# Mutating an antibody Fv against ExbD

The target is the biopolymer transporter ExbD from Candidatus Desantisbacteria, or possibly one domain of it: MITAPLMMQPIMEVKLPKAVTVEGEEKENITVTIAMNGKIAVNEKEVTWGNFPAELTERIKRSTDKFVIIRADENASHGEMLKVMRIARDAGAKKQTIATEQKTK

The starting antibody Fv is: VH: QITLKESGPTLVKPTQTLTLTCTFSGFSLSTPFMGVSWIRQPPGKALEWLASIDWNDKKEYNPSLKSRLTVTKDTSKNQVVLTMTNMDPVDTATYYCARLDVDGLDYWGQGTLVTVSS VL: DIQMTQSPSSLSTSVGDRVTITCRASQDIYKMLAWYQQKPGKAPKLLIYDASKLQSGVASRFSGSGSGTDFTFTISSLQPEDVATYFCQQNDTSPATFGQGTKLEIK

A model of the two together, with the target as the first chain:
């Protein structure tokens, strides 16, 4: 499980974390961002929910690792996170993880 | 083996607050993406989603009932609690808790019938 | 809210028959649809998720298909233990909503 601080930004200002390079790992991640206003982006490209499955599928097809990172605002709905996971699985993602911020609780 | 069980009063009077506890085993709300949902079913009628709470303590409520609902969890006890205020006879239903996983509501409790009568 | 409309509302047929139940969503839900079986006096059981994927431990006679707004649930050969009410559910848009159910009986 990859854990990272989650800070929600305006959609077009979210930057992809650099790939962790380990022998046998791919260097590029596909990041899906869910903002608190319900907007969604693939990498740094804002998309509509209607276009999101097609955009994600195309990105996964070009990716060698087929690894998806979900960066959701702390106030984004759980249902939206699960919807992204379902679409990524349908699109051929081999593994997925959530970017989360460290919590003191 | 994954199990869930609803507990709480089976009879409440109009205007009272209903408190139901879901106690589960075989999974934990410390697991990412894991959640618990509350669903009710009036006798002979469709299922209605009420509320969900996830591993990250994110809470969601059916907008039509949001002002009356509160969901909380105690991850160490494997419990989720639903509170519904101002009960009315139309709220008579079987109340279920279910595990919310990426595949959907994959494990359900047996349900508890709550009757609201004046 | 997304309205889920099932057809038919009830069905009576014979052991061995093919059963088809449809579910229509009031808007495009992609493949975000699940099918549940509820036997009398029991909690619902998840059979199909993502419109067409069979849940682990579910018999292969059950299947689902569809995308967008129109979805189909099929039992290829009805068994006596399949007497139940069947529900579709969308999980595309909050609040999650269920179809009214289809009561399946054996003649």
């Amino acid at each position: 499980m990859i854990t990272a601080p989650l800070m929600m930004q305006p959609i077009m200002e979210v930057k992809l974390p650099k790939a962790v390079t380990v022998e046998g790992e791919e260097k590029e991640n596909i990041t899906v961002t869910i903002a608190m206003n319900g907007k969604i982006a693939v990498n740094e490209k804002e998309v509509t929910w209607g276009n999101f499955p097609a955009e994600l599928t195309e990105r996964i097809k070009r990716s060698t690792d087929k690894f998806v990172i979900i960066r959701a605002d702390e106030n984004a709905s759980h249902g939206e996170m699960l919807k992204v996971m379902r679409i990524a699985r349908d699109a051929g993602a081999k593994k997925q993880t959530i970017a989360t911020e460290q919590k003191t609780k | 083996q994954i199990t869930l069980k609803e507990s709480g009063p089976t009879l409440v009077k109009p205007t009272q607050t209903l408190t139901l506890t879901c106690t589960f085993s075989g999974f934990s709300l410390s697991t990412p993406f894991m959640g618990v949902s509350w669903i009710r079913q009036p006798p002979g009628k469709a299922l209605e989603w009420l509320a969900s709470i996830d591993w990250n303590d994110k809470k969601e409520y059916n907008p039509s009932l949001k002002s009356r609902l509160t969901v909380t969890k105690d991850t160490s006890k494997n419990q989720v609690v639903l509170t519904m205020t101002n009960m009315d006879p139309v709220d008579t239903a079987t109340y279920y808790c279910a595990r919310l996983d990426v595949d959907g509501l994959d494990y359900w409790g047996q349900g508890t019938l709550v009757t609201v009568s004046s | 809210d997304i309205q889920m409309t099932q057809s038919p509302s009830s069905l009576s047929t014979s052991v061995g028959d093919r059963v088809t139940i449809t579910c229509r969503a009031s808007q495009d839900i992609y493949k975000m649809l699940a099918w549940y079986q509820q036997k009398p006096g029991k909690a619902p059981k998840l059979l199909i998720y993502d419109a067409s994927k069979l849940q682990s431990g579910v018999a292969s006679r059950f299947s689902g298909s569809g995308s967008g707004t129109d979805f189909t649930f099929t039992i290829s050969s009805l068994q006596p233990e399949d007497v139940a009410t069947y529900f579709c559910q969308q999980n595309d848009t909050s609040p999650a909503t269920f179809g009214q159910g289809t009561k399946l009986e054996i003649k």

Binder residues are marked HC (heavy chain) or LC (light chain) and numbered sequentially along each chain. The site centers on a target helix running from H78 to D90. The heavy chain covers target H78 and a hydrophobic patch of M81, L82, M85 and the strand residue I98. The light chain meets target P53, K83, I87 and D90, and both chains reach target R86 and R89.

All structures and binding outcomes here are computed, not measured. The starting design is the first running best.

## HC F33M and HC L100N

What happens with methionine at HC 33 in CDR-H1 and asparagine at HC 100 in CDR-H3?

Result: Predicted affinity rises, and this mutant becomes the running best. HC M33 keeps the phenylalanine's contacts with target M81, M85 and I98, adding L82 and a backbone hydrogen bond to H78. HC 100 shifts from target L82 to H78, while HC E60 loses its hold on that histidine. This mutant alone cannot assign credit to either mutation.

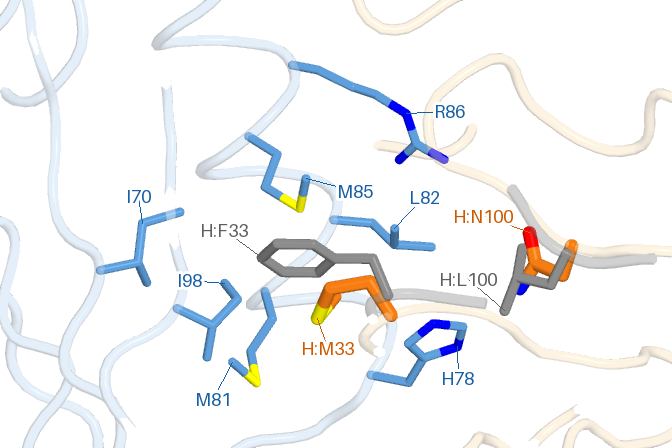
HC F33M and HC L100N near target H78, M81, L82, M85 and I98, with old side chains gray, new ones orange and target residues blue. These views use one predicted model apiece and draw its polar contacts as dashes; the text goes by what most predictions agree on, which may be fewer bonds.

## HC M33S

How does a small, polar serine fare at HC 33?

Result: The mutant ranks about the same, so methionine stays. Serine keeps the backbone hydrogen bond to target H78 and the contact with M85, but gives up M81, L82 and I98. A new hydrogen bond from HC N56 to the backbone of target E74 may offset the loss.

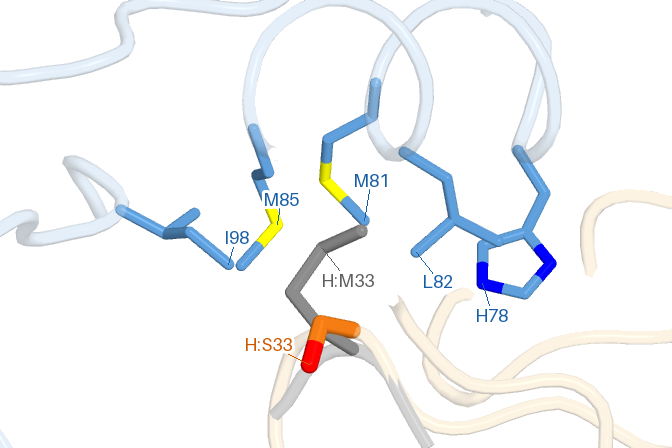
HC M33S beside target H78, M81, L82, M85 and I98.

## LC Y30H

What if histidine replaces this CDR-L1 tyrosine?

Result: Predicted binding is far weaker, and the running best stands. Tyrosine lies against target P53, I87 and D90 and hydrogen-bonds to D90, whereas histidine only grazes target K83. The shorter ring probably cannot span the hydrophobic surface and the carboxylate.

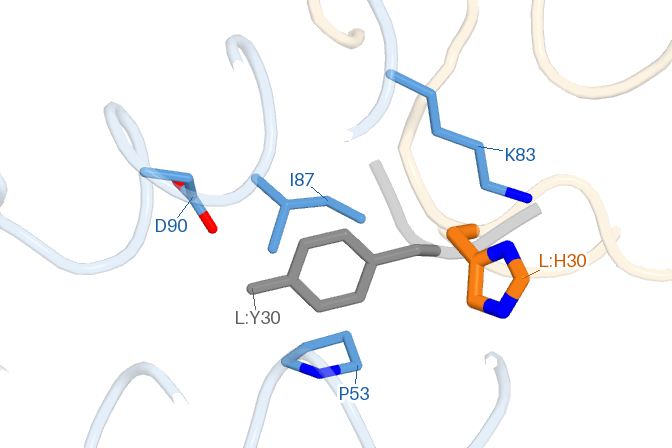
LC Y30H with target P53, K83, I87 and D90.

## HC G35R

What does arginine do in place of this CDR-H1 glycine?

Result: Computed binding goes down, so glycine is retained. Arginine rests against and hydrogen-bonds to target H78, which glycine hardly reaches. However, HC M33 loses its bond to target H78 and its contact with L82, and HC D54 also parts from the histidine. The added bulk may unsettle its neighbors.

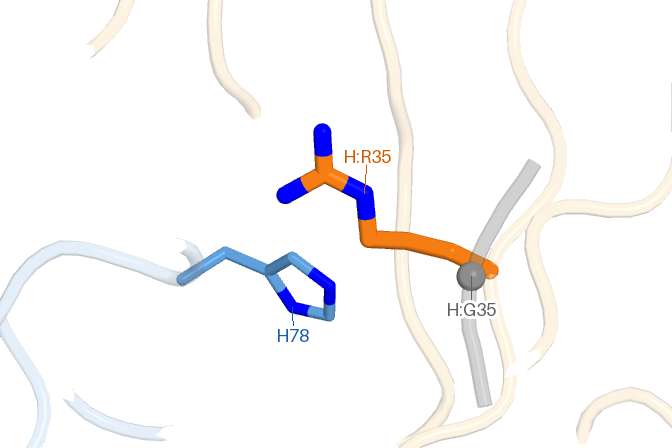
HC G35R next to target H78.

## LC Y30R

How does a long, positive side chain fare at LC 30?

Result: This mutant ranks worse and is set aside. Arginine could in principle pair with target D90, but it merely brushes P53. Losing the tyrosine's packing and hydrogen bond is again the likely cost.

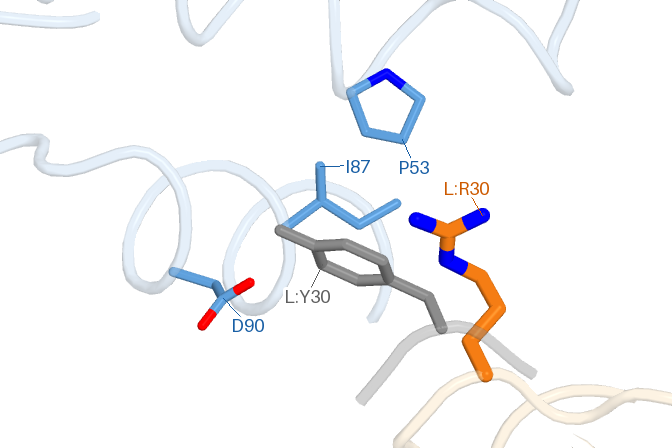
LC Y30R with target P53, I87 and D90.

## HC M33L

What changes with a branched leucine at HC 33?

Result: Predicted affinity holds about level, and methionine remains. Leucine keeps the backbone hydrogen bond to target H78 and covers M81, M85 and I98, missing only L82. As with serine, that contact appears dispensable.

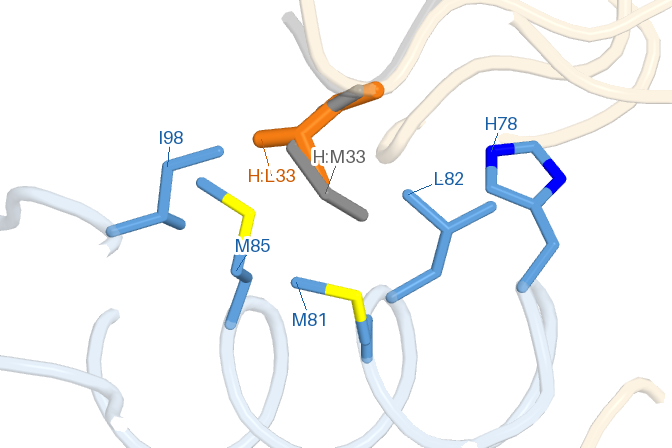
HC M33L among target H78, M81, L82, M85 and I98.

## HC V102F and LC D50Y

What follows from placing aromatic rings in CDR-H3 and CDR-L2?

Result: Predicted affinity falls, and neither mutation is kept. HC F102 gains target L82 but loses its packing against R86 and its backbone hydrogen bond to R89. LC Y50 trades a salt bridge with target R89 for contact with R86 and D90, while LC Y30 loses its hydrogen bond. The lost polar bonds may matter, but either mutation could be responsible.

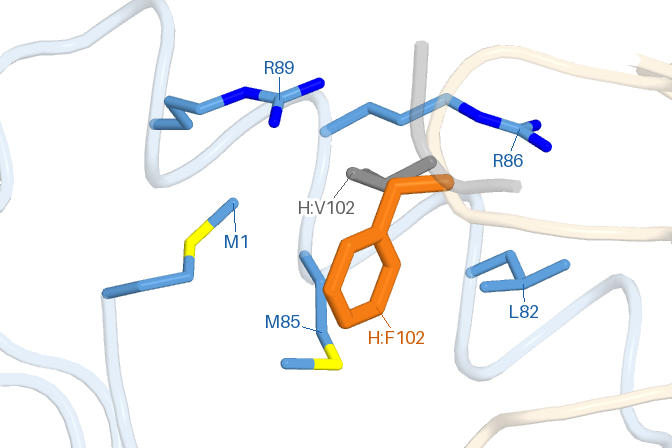
HC V102F near target L82, M85, R86 and R89.

## HC V102I

What does one extra carbon do at HC 102?

Result: Computed binding goes up, making this the running best. Like valine, isoleucine touches target M85 and R89 and bonds through its backbone to R86 and R89. It may fill the space more snugly, though no new contact explains the gain, and LC N91 loses a hydrogen bond to target R86.

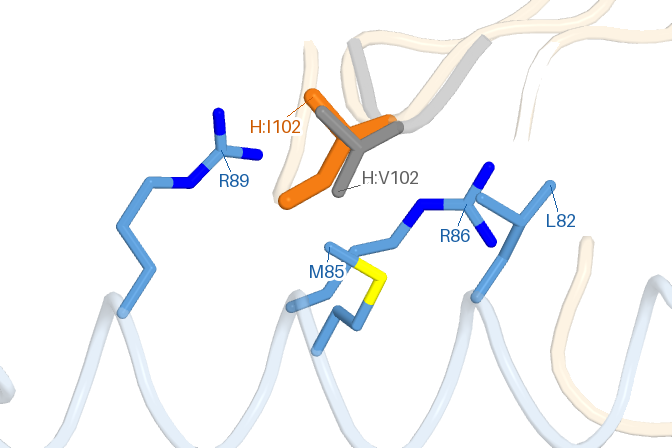
HC V102I with target L82, M85, R86 and R89.

## HC M33F

What if HC 33 returns to its starting phenylalanine?

Result: Predicted binding is weaker, so methionine is carried forward. The ring keeps target H78, M81, M85 and I98 but loses L82. Serine and leucine also lose that contact without penalty, so a poorer fit of the bulky, rigid ring is the likelier cause.

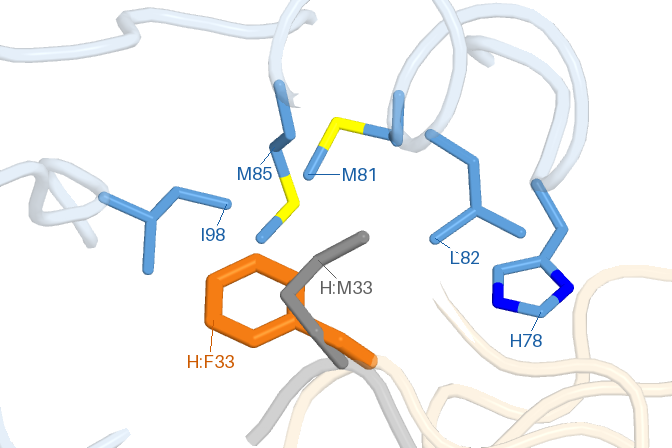
HC M33F beside target H78, M81, L82, M85 and I98.

## HC M34S

How does the design respond to serine at the neighboring CDR-H1 position?

Result: Computed binding is essentially unchanged, and the running best stays. Both residues only skim target H78, so this side chain probably contributes little to the interface.

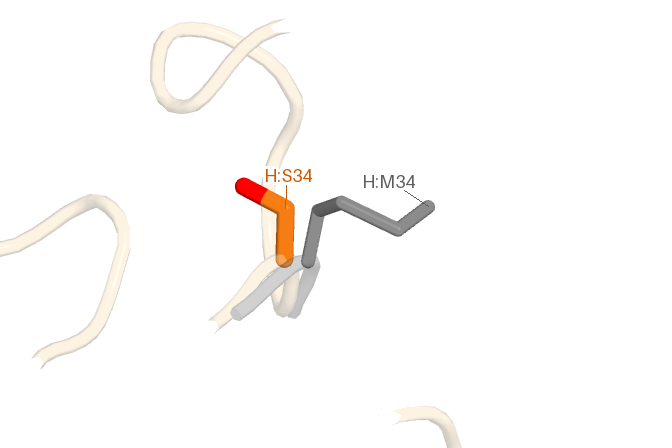
HC M34S, with no target residue close enough to draw.

## LC Y49H

What if histidine replaces this framework tyrosine?

Result: The mutant ranks better and takes over as the running best. Tyrosine leans on target R89, which histidine scarcely meets. Meanwhile HC I102 and LC D50 gain contact with target R86, and LC N91 regains its hydrogen bond there, although HC D101 and HC I102 each lose backbone bonding. The smaller ring may let nearby loops settle around target R86.

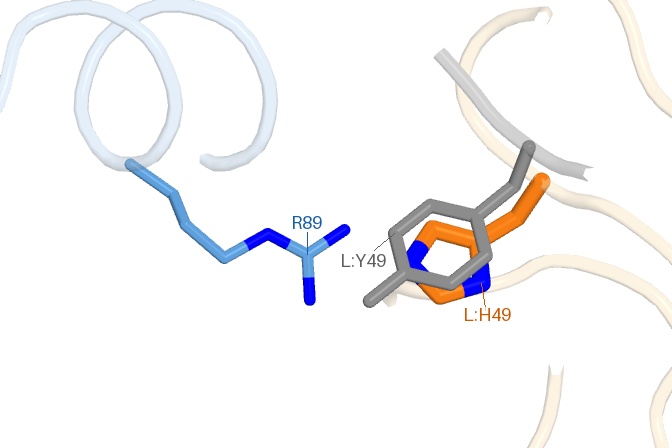
LC Y49H next to target R89.

## LC D92T

What is the effect of a neutral threonine in place of this CDR-L3 aspartate?

Result: Predicted affinity falls sharply, and aspartate stays. It forms a salt bridge and a backbone hydrogen bond with target K83, while threonine simply rests against the lysine. The missing charge pair probably explains much of the drop; HC I102 also loses packing against target R86 and R89.

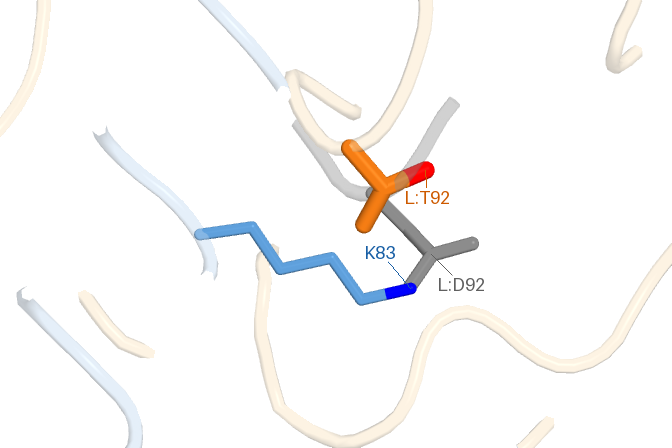
LC D92T beside target K83.

## HC W55Y and LC D50G

How do tyrosine in CDR-H2 and glycine in CDR-L2 fare together?

Result: The pair ranks worse and is not kept. HC 55 loses target M81, and LC 50 loses both its contact with target R86 and its salt bridge to R89. Neither new residue engages the target consistently, and their separate costs are unknown.

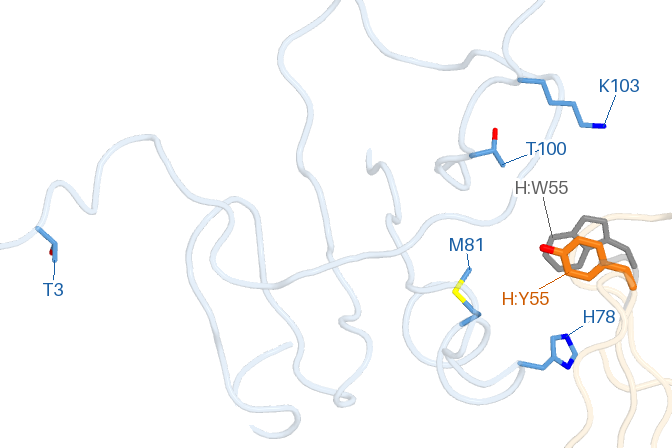
HC W55Y with target H78, M81, T100 and K103.

## HC S30M

What does a longer, hydrophobic side chain do at HC 30 in CDR-H1?

Result: Predicted binding is much the same, so serine remains. Neither residue makes lasting contact with the target, which fits the lack of change.

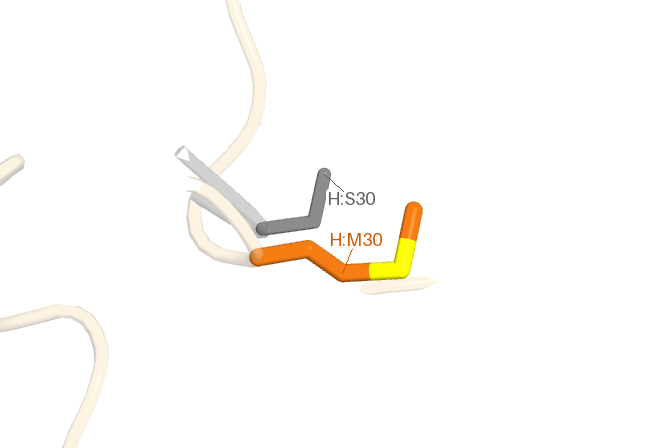
HC S30M, with no target residue near enough to show.

## HC S30P and LC Y30V

What happens with proline at HC 30 and valine at LC 30?

Result: Computed binding goes down steeply, leaving the running best in place. Valine loses target P53, I87 and D90, and LC K31 loses its salt bridge to target D90. Proline, like serine, stays clear of the target. The other LC 30 mutants point to the missing tyrosine, though proline could also distort its loop.

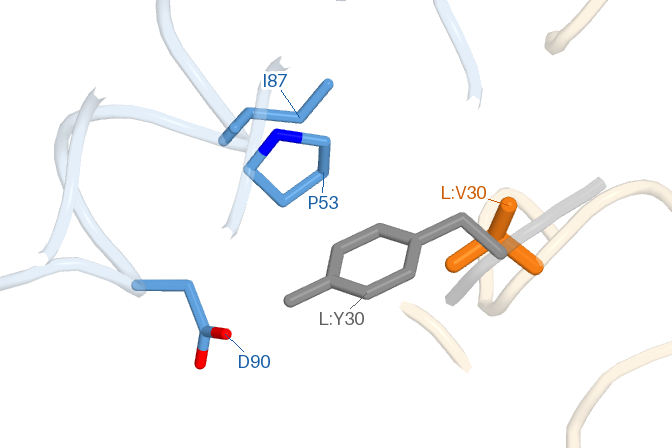
LC Y30V with target P53, I87 and D90.

## The overall best

The best design carries HC F33M, HC L100N, HC V102I and LC Y49H: VH: QITLKESGPTLVKPTQTLTLTCTFSGFSLSTPMMGVSWIRQPPGKALEWLASIDWNDKKEYNPSLKSRLTVTKDTSKNQVVLTMTNMDPVDTATYYCARNDIDGLDYWGQGTLVTVSS VL: DIQMTQSPSSLSTSVGDRVTITCRASQDIYKMLAWYQQKPGKAPKLLIHDASKLQSGVASRFSGSGSGTDFTFTISSLQPEDVATYFCQQNDTSPATFGQGTKLEIK

It ranks far better than the start, and its interface is predicted with confidence.

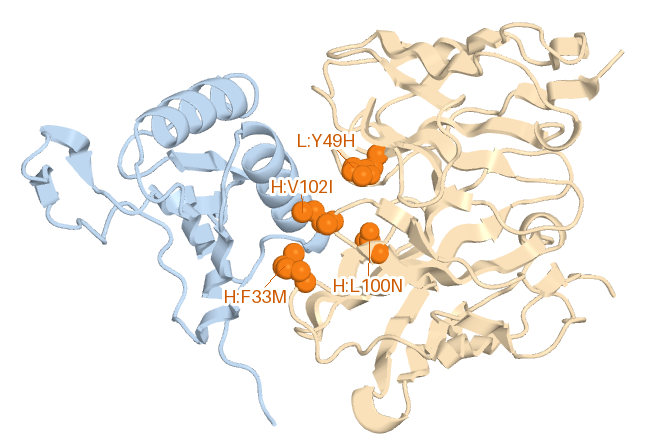
The whole final complex, with the target pale blue, the binder pale orange and side chains that differ from the start as orange spheres.

## What does this target want from a binder?

The predictions favor tyrosine at LC 30, covering target P53 and I87 and bonding to D90, and aspartate at LC 92, paired with target K83. The largest predicted losses come with replacing these residues. The best design also sets LC D50 and HC D103 against target R89, and LC K31 against target D90, although no mutant isolates those charges.

Over the hydrophobic patch, the predictions favor methionine above phenylalanine at HC 33, with leucine and serine comparable to methionine. They prefer isoleucine to valine at HC 102, and histidine to tyrosine at LC 49. HC N100 touches target H78, but its own contribution is untested.

They argue against histidine or arginine at LC 30, threonine at LC 92 and arginine at HC 35, and against the paired mutations that remove LC D50 or LC Y30. Overall, they favor modest adjustments of shape that preserve the polar partners of the target helix.